Variants of a minibinder against a DUF5679 protein

The target is a DUF5679 domain-containing protein from Nitrososphaerota.

Target sequence: MSLPIMGAPDKKSPILVVYTIEQCTKCKKQTKREFTEGDIVHKLTSDCKDCNEKLMISLIYGEPKKKN

Starting binder sequence: SAFVELYINANGLLVLQINVAGNIVYLISEASPEKARLHRRIGEKSKARAERIAALAEQDEDEAERQVKQMINDLIDEVAAL

A model of the two together, with the target as the first chain:
């Protein structure tokens, strides 16, 4: 698996939802989507709908699903 | 709580991991000296901010959540500018 491997086989990890933030290289509009294997920072991905310029992965982050 | 780790994952990619108030930020890139310097700089800068937010969360959870979101947005802009 491509995410950091800390204690995965012998320790329960909190359940995280991991998102990838893409930002348009021109207009700076942010798009949040679920993380996909192969995502790395600065990778160019798809076209921005507004600008037809490339989106670039700027950040990947995870947050816990449980909120109570 | 808050902490920052820099490591190479199982796929050989360089990972900067920033844990802050229940959120985990990842900067994942190809491992190179250039990227390592970048990740270290961001990690050092982010550690103090993450610690302040974690301390704030003990007293005002709603404000800490707002500051985490702001920190994430600031990082998005900073990384995109590099």
């Amino acid at each position: 698996m491509s995410l950091p491997i800390m204690g995965a086989p012998d320790k329960k990890s909190p359940i995280l939802v991991v998102y990838t933030i893409e930002q348009c290289t021109k207009c700076k509009k942010q798009t949040k989507r679920e993380f996909t294997e192969g995502d790395i920072v600065h990778k160019l991905t798809s076209d921005c709908k507004d600008c037809n310029e490339k989106l670039m992965i700027s950040l990947i982050y995870g947050e816990p699903k449980k909120k109570n | 709580s808050a902490f920052v780790e820099l490591y190479i994952n199982a796929n050989g990619l360089l990972v900067l991991q920033i844990n802050v108030a229940g959120n985990i930020v990842y900067l994942i890139s190809e491992a190179s000296p250039e990227k390592a310097r970048l990740h270290r700089r961001i990690g050092e800068k982010s550690k103090a901010r993450a610690e302040r937010i974690a301390a704030l969360a003990e007293q005002d959870e709603d404000e800490a959540e707002r500051q985490v979101k702001q920190m994430i947005n600031d990082l998005i802009d900073e990384v995109a500018a590099l």

Every structure and binding outcome here comes from a computed prediction, not a measurement.

1. What happens when the binder takes the edits Val25 to Ile, in strand 3, and Ile76 to Ala, in helix 2? Predicted binding is greatly improved, and this mutant becomes the incumbent, the design that further edits build on. Position 25 still touches target Leu59. Ala76 keeps target Ile21 and Leu59 but gives up target Gln30, which now hydrogen-bonds to binder Asp77, while binder Ala80 reaches target Gln23. A smaller residue may let the helix settle closer, though neither edit is tested alone.

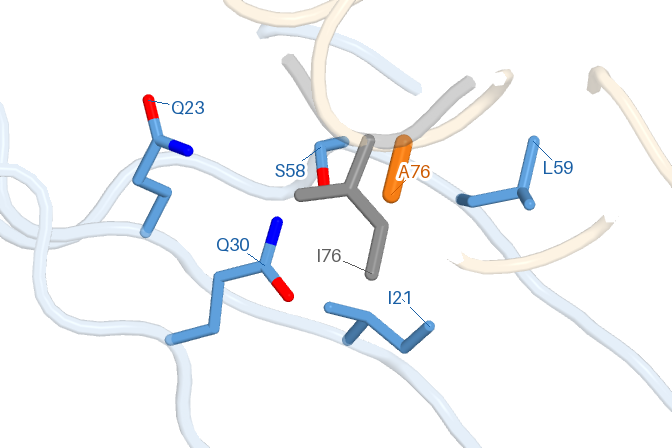
Ile76 to Ala, with the old side chain gray, the new one orange, and target Ile21, Gln30 and Leu59 in blue. Here and below, any dashes link polar atoms that lie close in one sampled model; the text follows the consensus of the predictions, so the two can differ.

2. How does the incumbent respond to Tyr26 to Phe with Ala76 to Phe? The predicted effect is strongly negative. No reliable complex emerges, so the new contacts are unknown. Binder Tyr26, which lay against target Ile60, loses only a hydroxyl; crowding at position 76, beside target Ile21 and Leu59, seems the likelier cause.

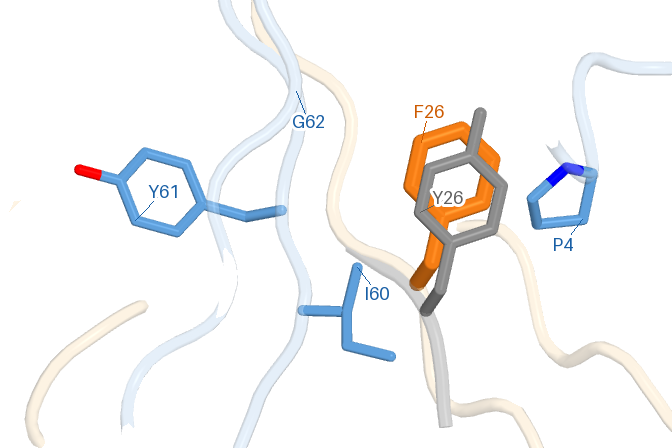
Tyr26 to Phe, beside target Pro4, Ile60 and Tyr61.

3. What about Ala10 to Glu with Tyr26 to Arg? Predicted binding is far weaker, with no dependable placement of the binder. Ala10, in a loop, had no stable target contact. Charged arginine may be a poor substitute for a ring against the nonpolar target Ile60, but the loop edit could also matter.

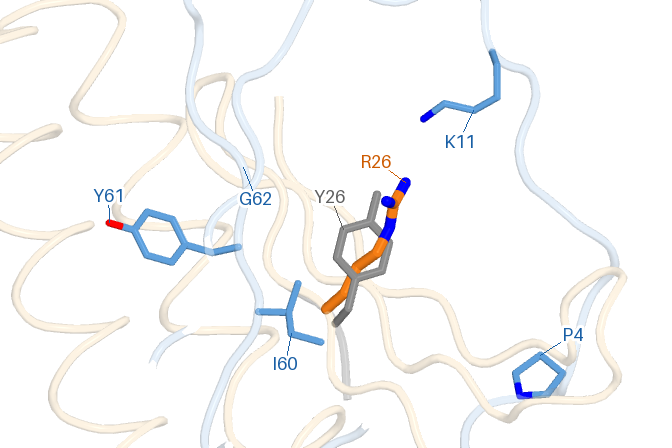
Tyr26 to Arg, near target Pro4, Lys11 and Ile60.

4. What comes of Ile24 to His, Ile28 to Val and Leu75 to Phe? The set is predicted to be very damaging. His24 retains target Leu16, Phe75 retains target Leu59, and the backbone hydrogen bonds to target Gly62 and Val41 survive. Val28 keeps target Ile60 but loses target Ile40. These modest contact changes do not explain so large a drop.

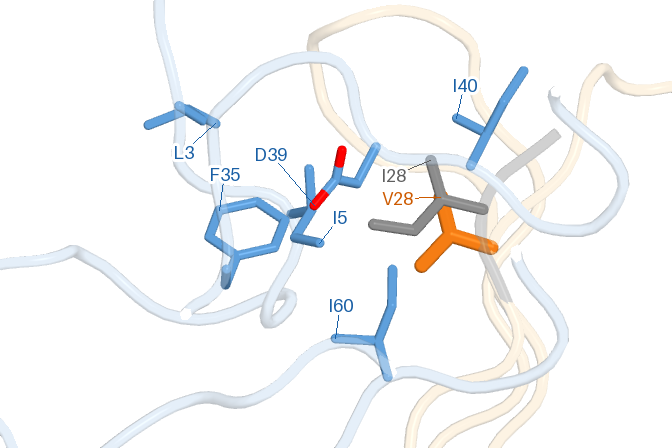
Ile28 to Val, among target Phe35, Ile40 and Ile60.

5. How do Ala10 to Gly and Ala76 to Leu fare? Predicted binding is sharply reduced, and the complex cannot be modelled with confidence. Leucine may be too bulky where alanine met target Ile21 and Leu59, and glycine may loosen the binder's loop.

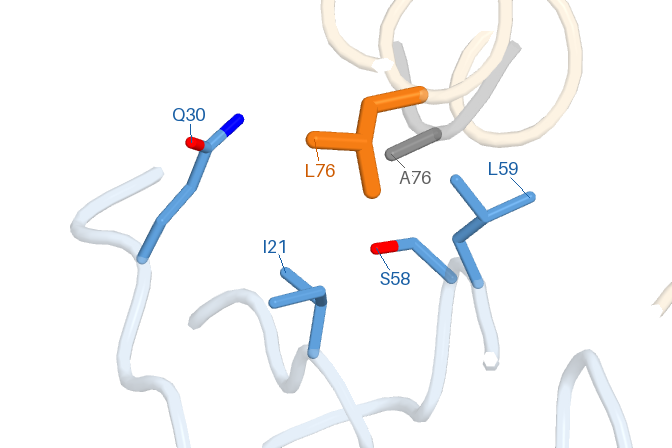
Ala76 to Leu, facing target Ile21, Gln30 and Leu59.

6. What follows from Asn23 to Tyr and Ile24 to Val, both in strand 3? Predicted binding is stronger, making this the incumbent. Asn23 touched only target Glu63, whereas the broader tyrosine also reaches target Tyr61 and Pro64, a possible source of the gain. Val24 preserves the contact with target Leu16 and the backbone bond to target Gly62. Binder Leu27 and Ile72 both let go of target Leu59.

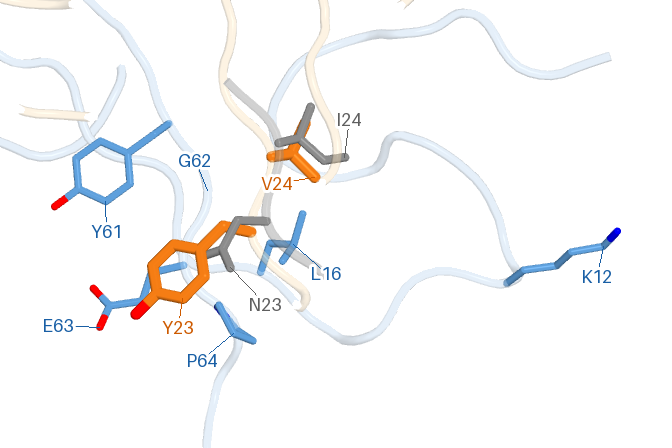
Asn23 to Tyr and Ile24 to Val, with target Leu16, Tyr61, Glu63 and Pro64.

7. Where do Tyr23 to Met, Asp77 to Tyr and Leu82 to Tyr lead? Together they are predicted to be advantageous, and all three enter the incumbent. Met23 touches only target Glu63. Tyr77 trades hydrogen bonds with target Gln23 and Gln30 for packing against the latter, and Tyr82 rests on target His42, which leucine only grazed. Binder Lys35 also meets that histidine, and binder Lys69 forms a salt bridge with target Glu63. These gains may outweigh the lost contacts, but no single edit can be credited.

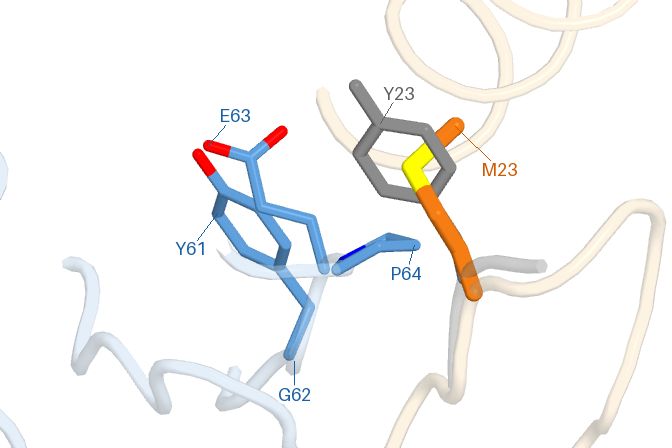
Tyr23 to Met, beside target Tyr61, Glu63 and Pro64.

8. What is the effect of Ala10 to His with Ile72 to Trp? Predicted binding is much weaker. Position 10 stays off the interface. In helix 2, Trp72 keeps target Tyr61 and adds target Ile21, which binder Ala76 loses. The salt bridges from binder Glu65 and Lys69 to target Lys66 and Glu63 also disappear, suggesting that the large ring displaces the helix.

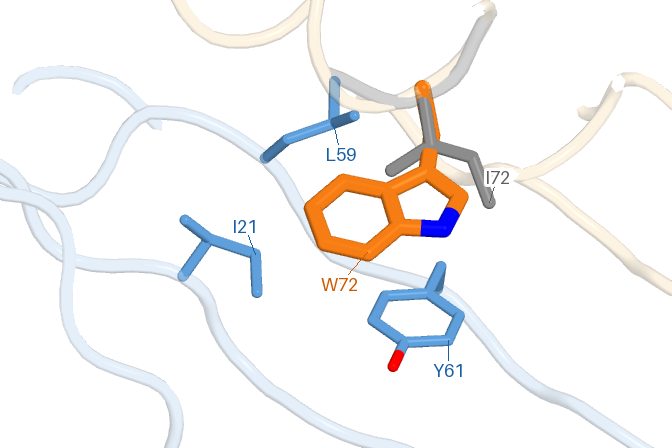
Ile72 to Trp, against target Ile21, Leu59 and Tyr61.

9. How does a mutant with Ile28 to Leu and Ala80 to Gly compare? Predicted binding is essentially unchanged, so the incumbent stays. Leu28 holds target Ile60 and the backbone bond to target Val41, and adds target Phe35. Gly80 only brushes target Gln23, where alanine made firmer contact. Small gains and losses may cancel.

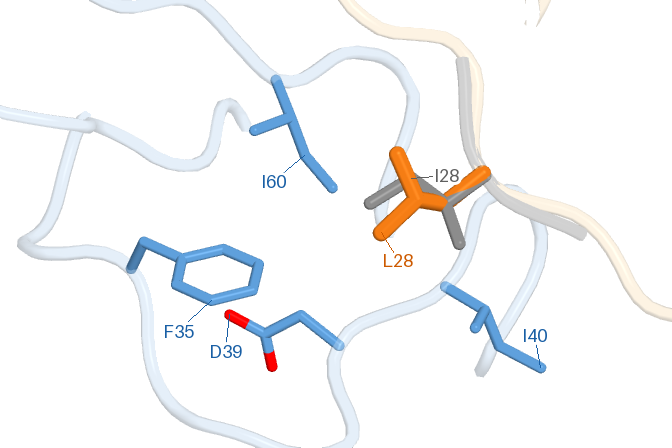
Ile28 to Leu, among target Phe35, Ile40 and Ile60.

10. What do Gln17 to Ile and Val79 to Ser do? They are predicted to be severely damaging, leaving no trustworthy bound structure. Gln17, in strand 2, had no lasting target contact, but Val79 sat against target Val41 and Ser58 and made a backbone hydrogen bond to target His42. Small, polar serine plausibly weakens that packing, although the strand edit may contribute.

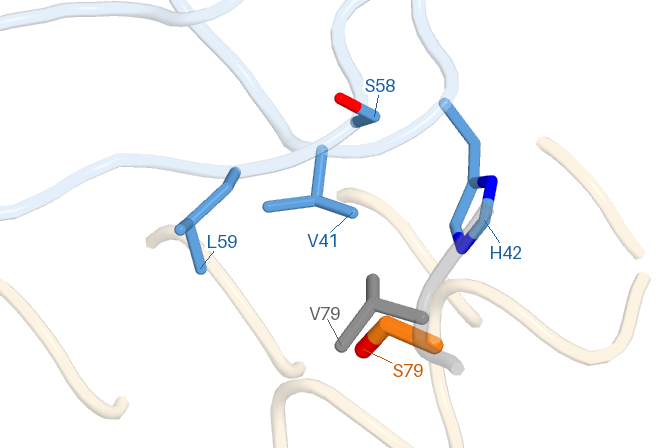
Val79 to Ser, near target Val41, His42 and Ser58.

11. What about two loop edits, Gly22 to Asn and Glu30 to Gly? The pair is predicted to be tolerated, without displacing the incumbent. Asn22 firms up a faint contact with target Pro64, while Gly30 loses a faint one with target Ile40. Both positions appear peripheral.

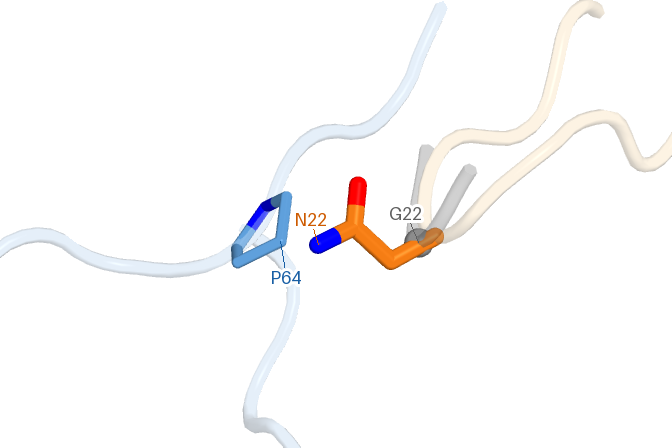
Gly22 to Asn, next to target Pro64.

12. What results from Gln17 to Tyr with Tyr77 to Asp? The predicted effect is negative. Tyr17 gains a contact with target Met6, and Asp77 exchanges packing on target Gln30 for hydrogen bonds to target Gln23 and Gln30. The contacts offer no clear reason for the decline.

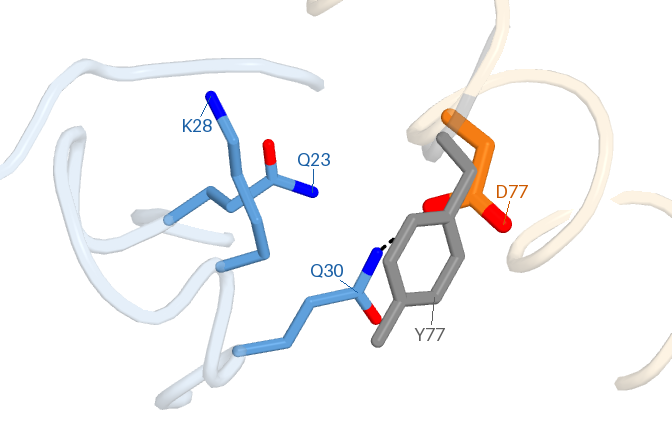
Tyr77 to Asp, with target Gln23, Lys28 and Gln30.

13. How does helix 2 take Lys69 to Ala and Ala76 to Lys? Predicted binding is reduced. Ala69 cannot form the salt bridge to target Glu63. Lys76 touches target Ile21, Leu59 and Gln30, as the starting isoleucine did, and binder Ala80 loses target Gln23. Either the missing charge pair or the longer side chain could be responsible.

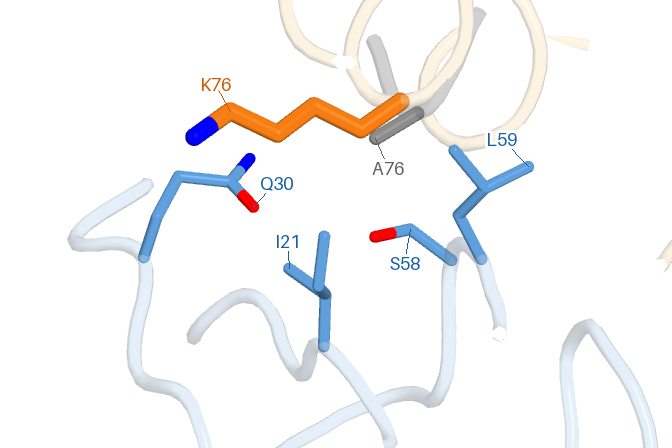
Ala76 to Lys, facing target Ile21, Gln30 and Leu59.

14. What happens with Ile28 to Pro, Ser29 to Thr and Tyr77 to Asp? Predicted binding stays about level, and the incumbent remains. Proline often disrupts strands, yet here it keeps target Ile60, adds target Ile40 and retains the backbone bond to target Val41, presumably through its carbonyl. Thr29 sits more firmly on that valine. Asp77 regains its hydrogen bonds as in mutant 12, so either it costs little or the other edits compensate.

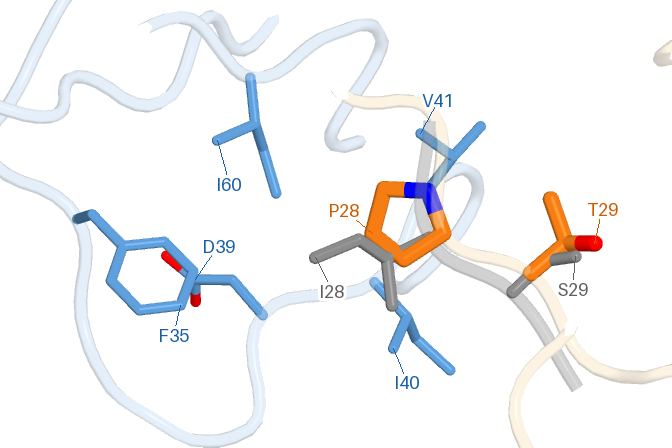
Ile28 to Pro and Ser29 to Thr, beside target Ile40, Val41 and Ile60.

15. How do Asn9 to Asp, Tyr26 to Phe and Glu30 to Asp fare? They are predicted to be tolerated, with no real gain, and are not kept. Neither aspartate engages the target steadily. Phe26 preserves the packing and backbone bond with target Ile60 and adds target Ile5. The hydroxyl thus seems dispensable, which points toward Phe76 as the trouble in mutant 2.

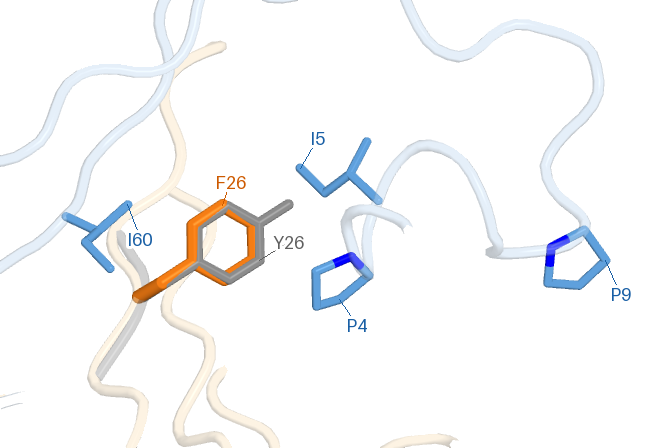
Tyr26 to Phe, near target Pro4, Ile5 and Ile60.

16. What comes of Lys35 to Arg, in helix 1, with Ile72 to Val? Predicted binding is about unchanged, and the incumbent stands. Arg35 adds a hydrogen bond to the existing contact with target His42, and the smaller Val72 still reaches target Tyr61. Both edits conserve side-chain character, which may explain their mildness.

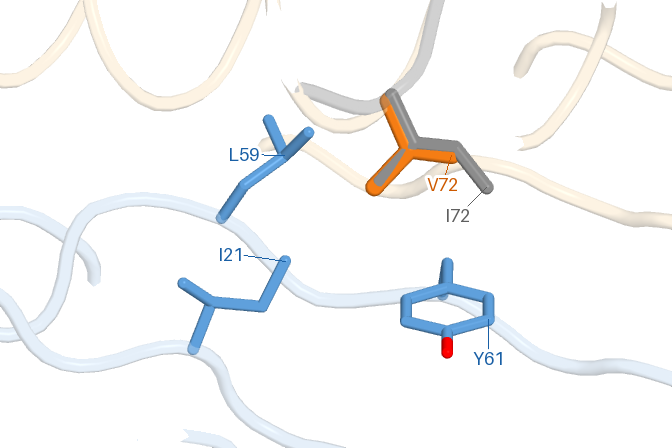
Ile72 to Val, with target Ile21, Leu59 and Tyr61.

The best design overall is mutant 7, with far stronger predicted binding than the start and a confidently modelled interface. It differs from the start by Met23, Val24, Ile25, Ala76, Tyr77 and Tyr82.

Final binder sequence: SAFVELYINANGLLVLQINVAGMVIYLISEASPEKARLHRRIGEKSKARAERIAALAEQDEDEAERQVKQMINDLAYEVAAY

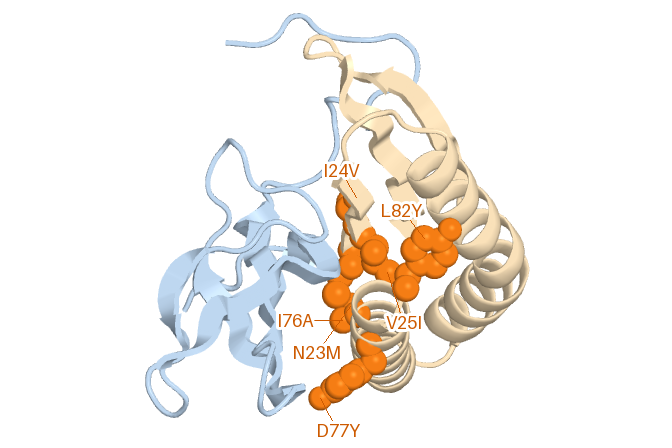
The final complex, with the target pale blue, the binder pale orange, and side chains that differ from the start as orange spheres.

The predictions favor a binder whose strand 3 forms backbone hydrogen bonds from positions 24, 26 and 28 to target Gly62, Ile60 and Val41. Its side chains are largely nonpolar: branched at 24 and 25 for target Leu16 and Leu59, aromatic at 26 for target Ile60, and isoleucine, leucine or proline at 28.

Along helix 2, they favor lysine at 69 opposite target Glu63, a modest aliphatic residue at 72 against target Tyr61, alanine at 76 against target Ile21 and Leu59, and valine at 79 by target Val41. Tyrosines at 77 and 82 cover target Gln30 and His42 in the best design. The predictions discourage bulk at 76, tryptophan at 72, arginine at 26, serine at 79, and the combination of His24, Val28 and Phe75. Every mutant combines edits, so each single-position preference is an inference, with a small residue at 76 the most consistently supported.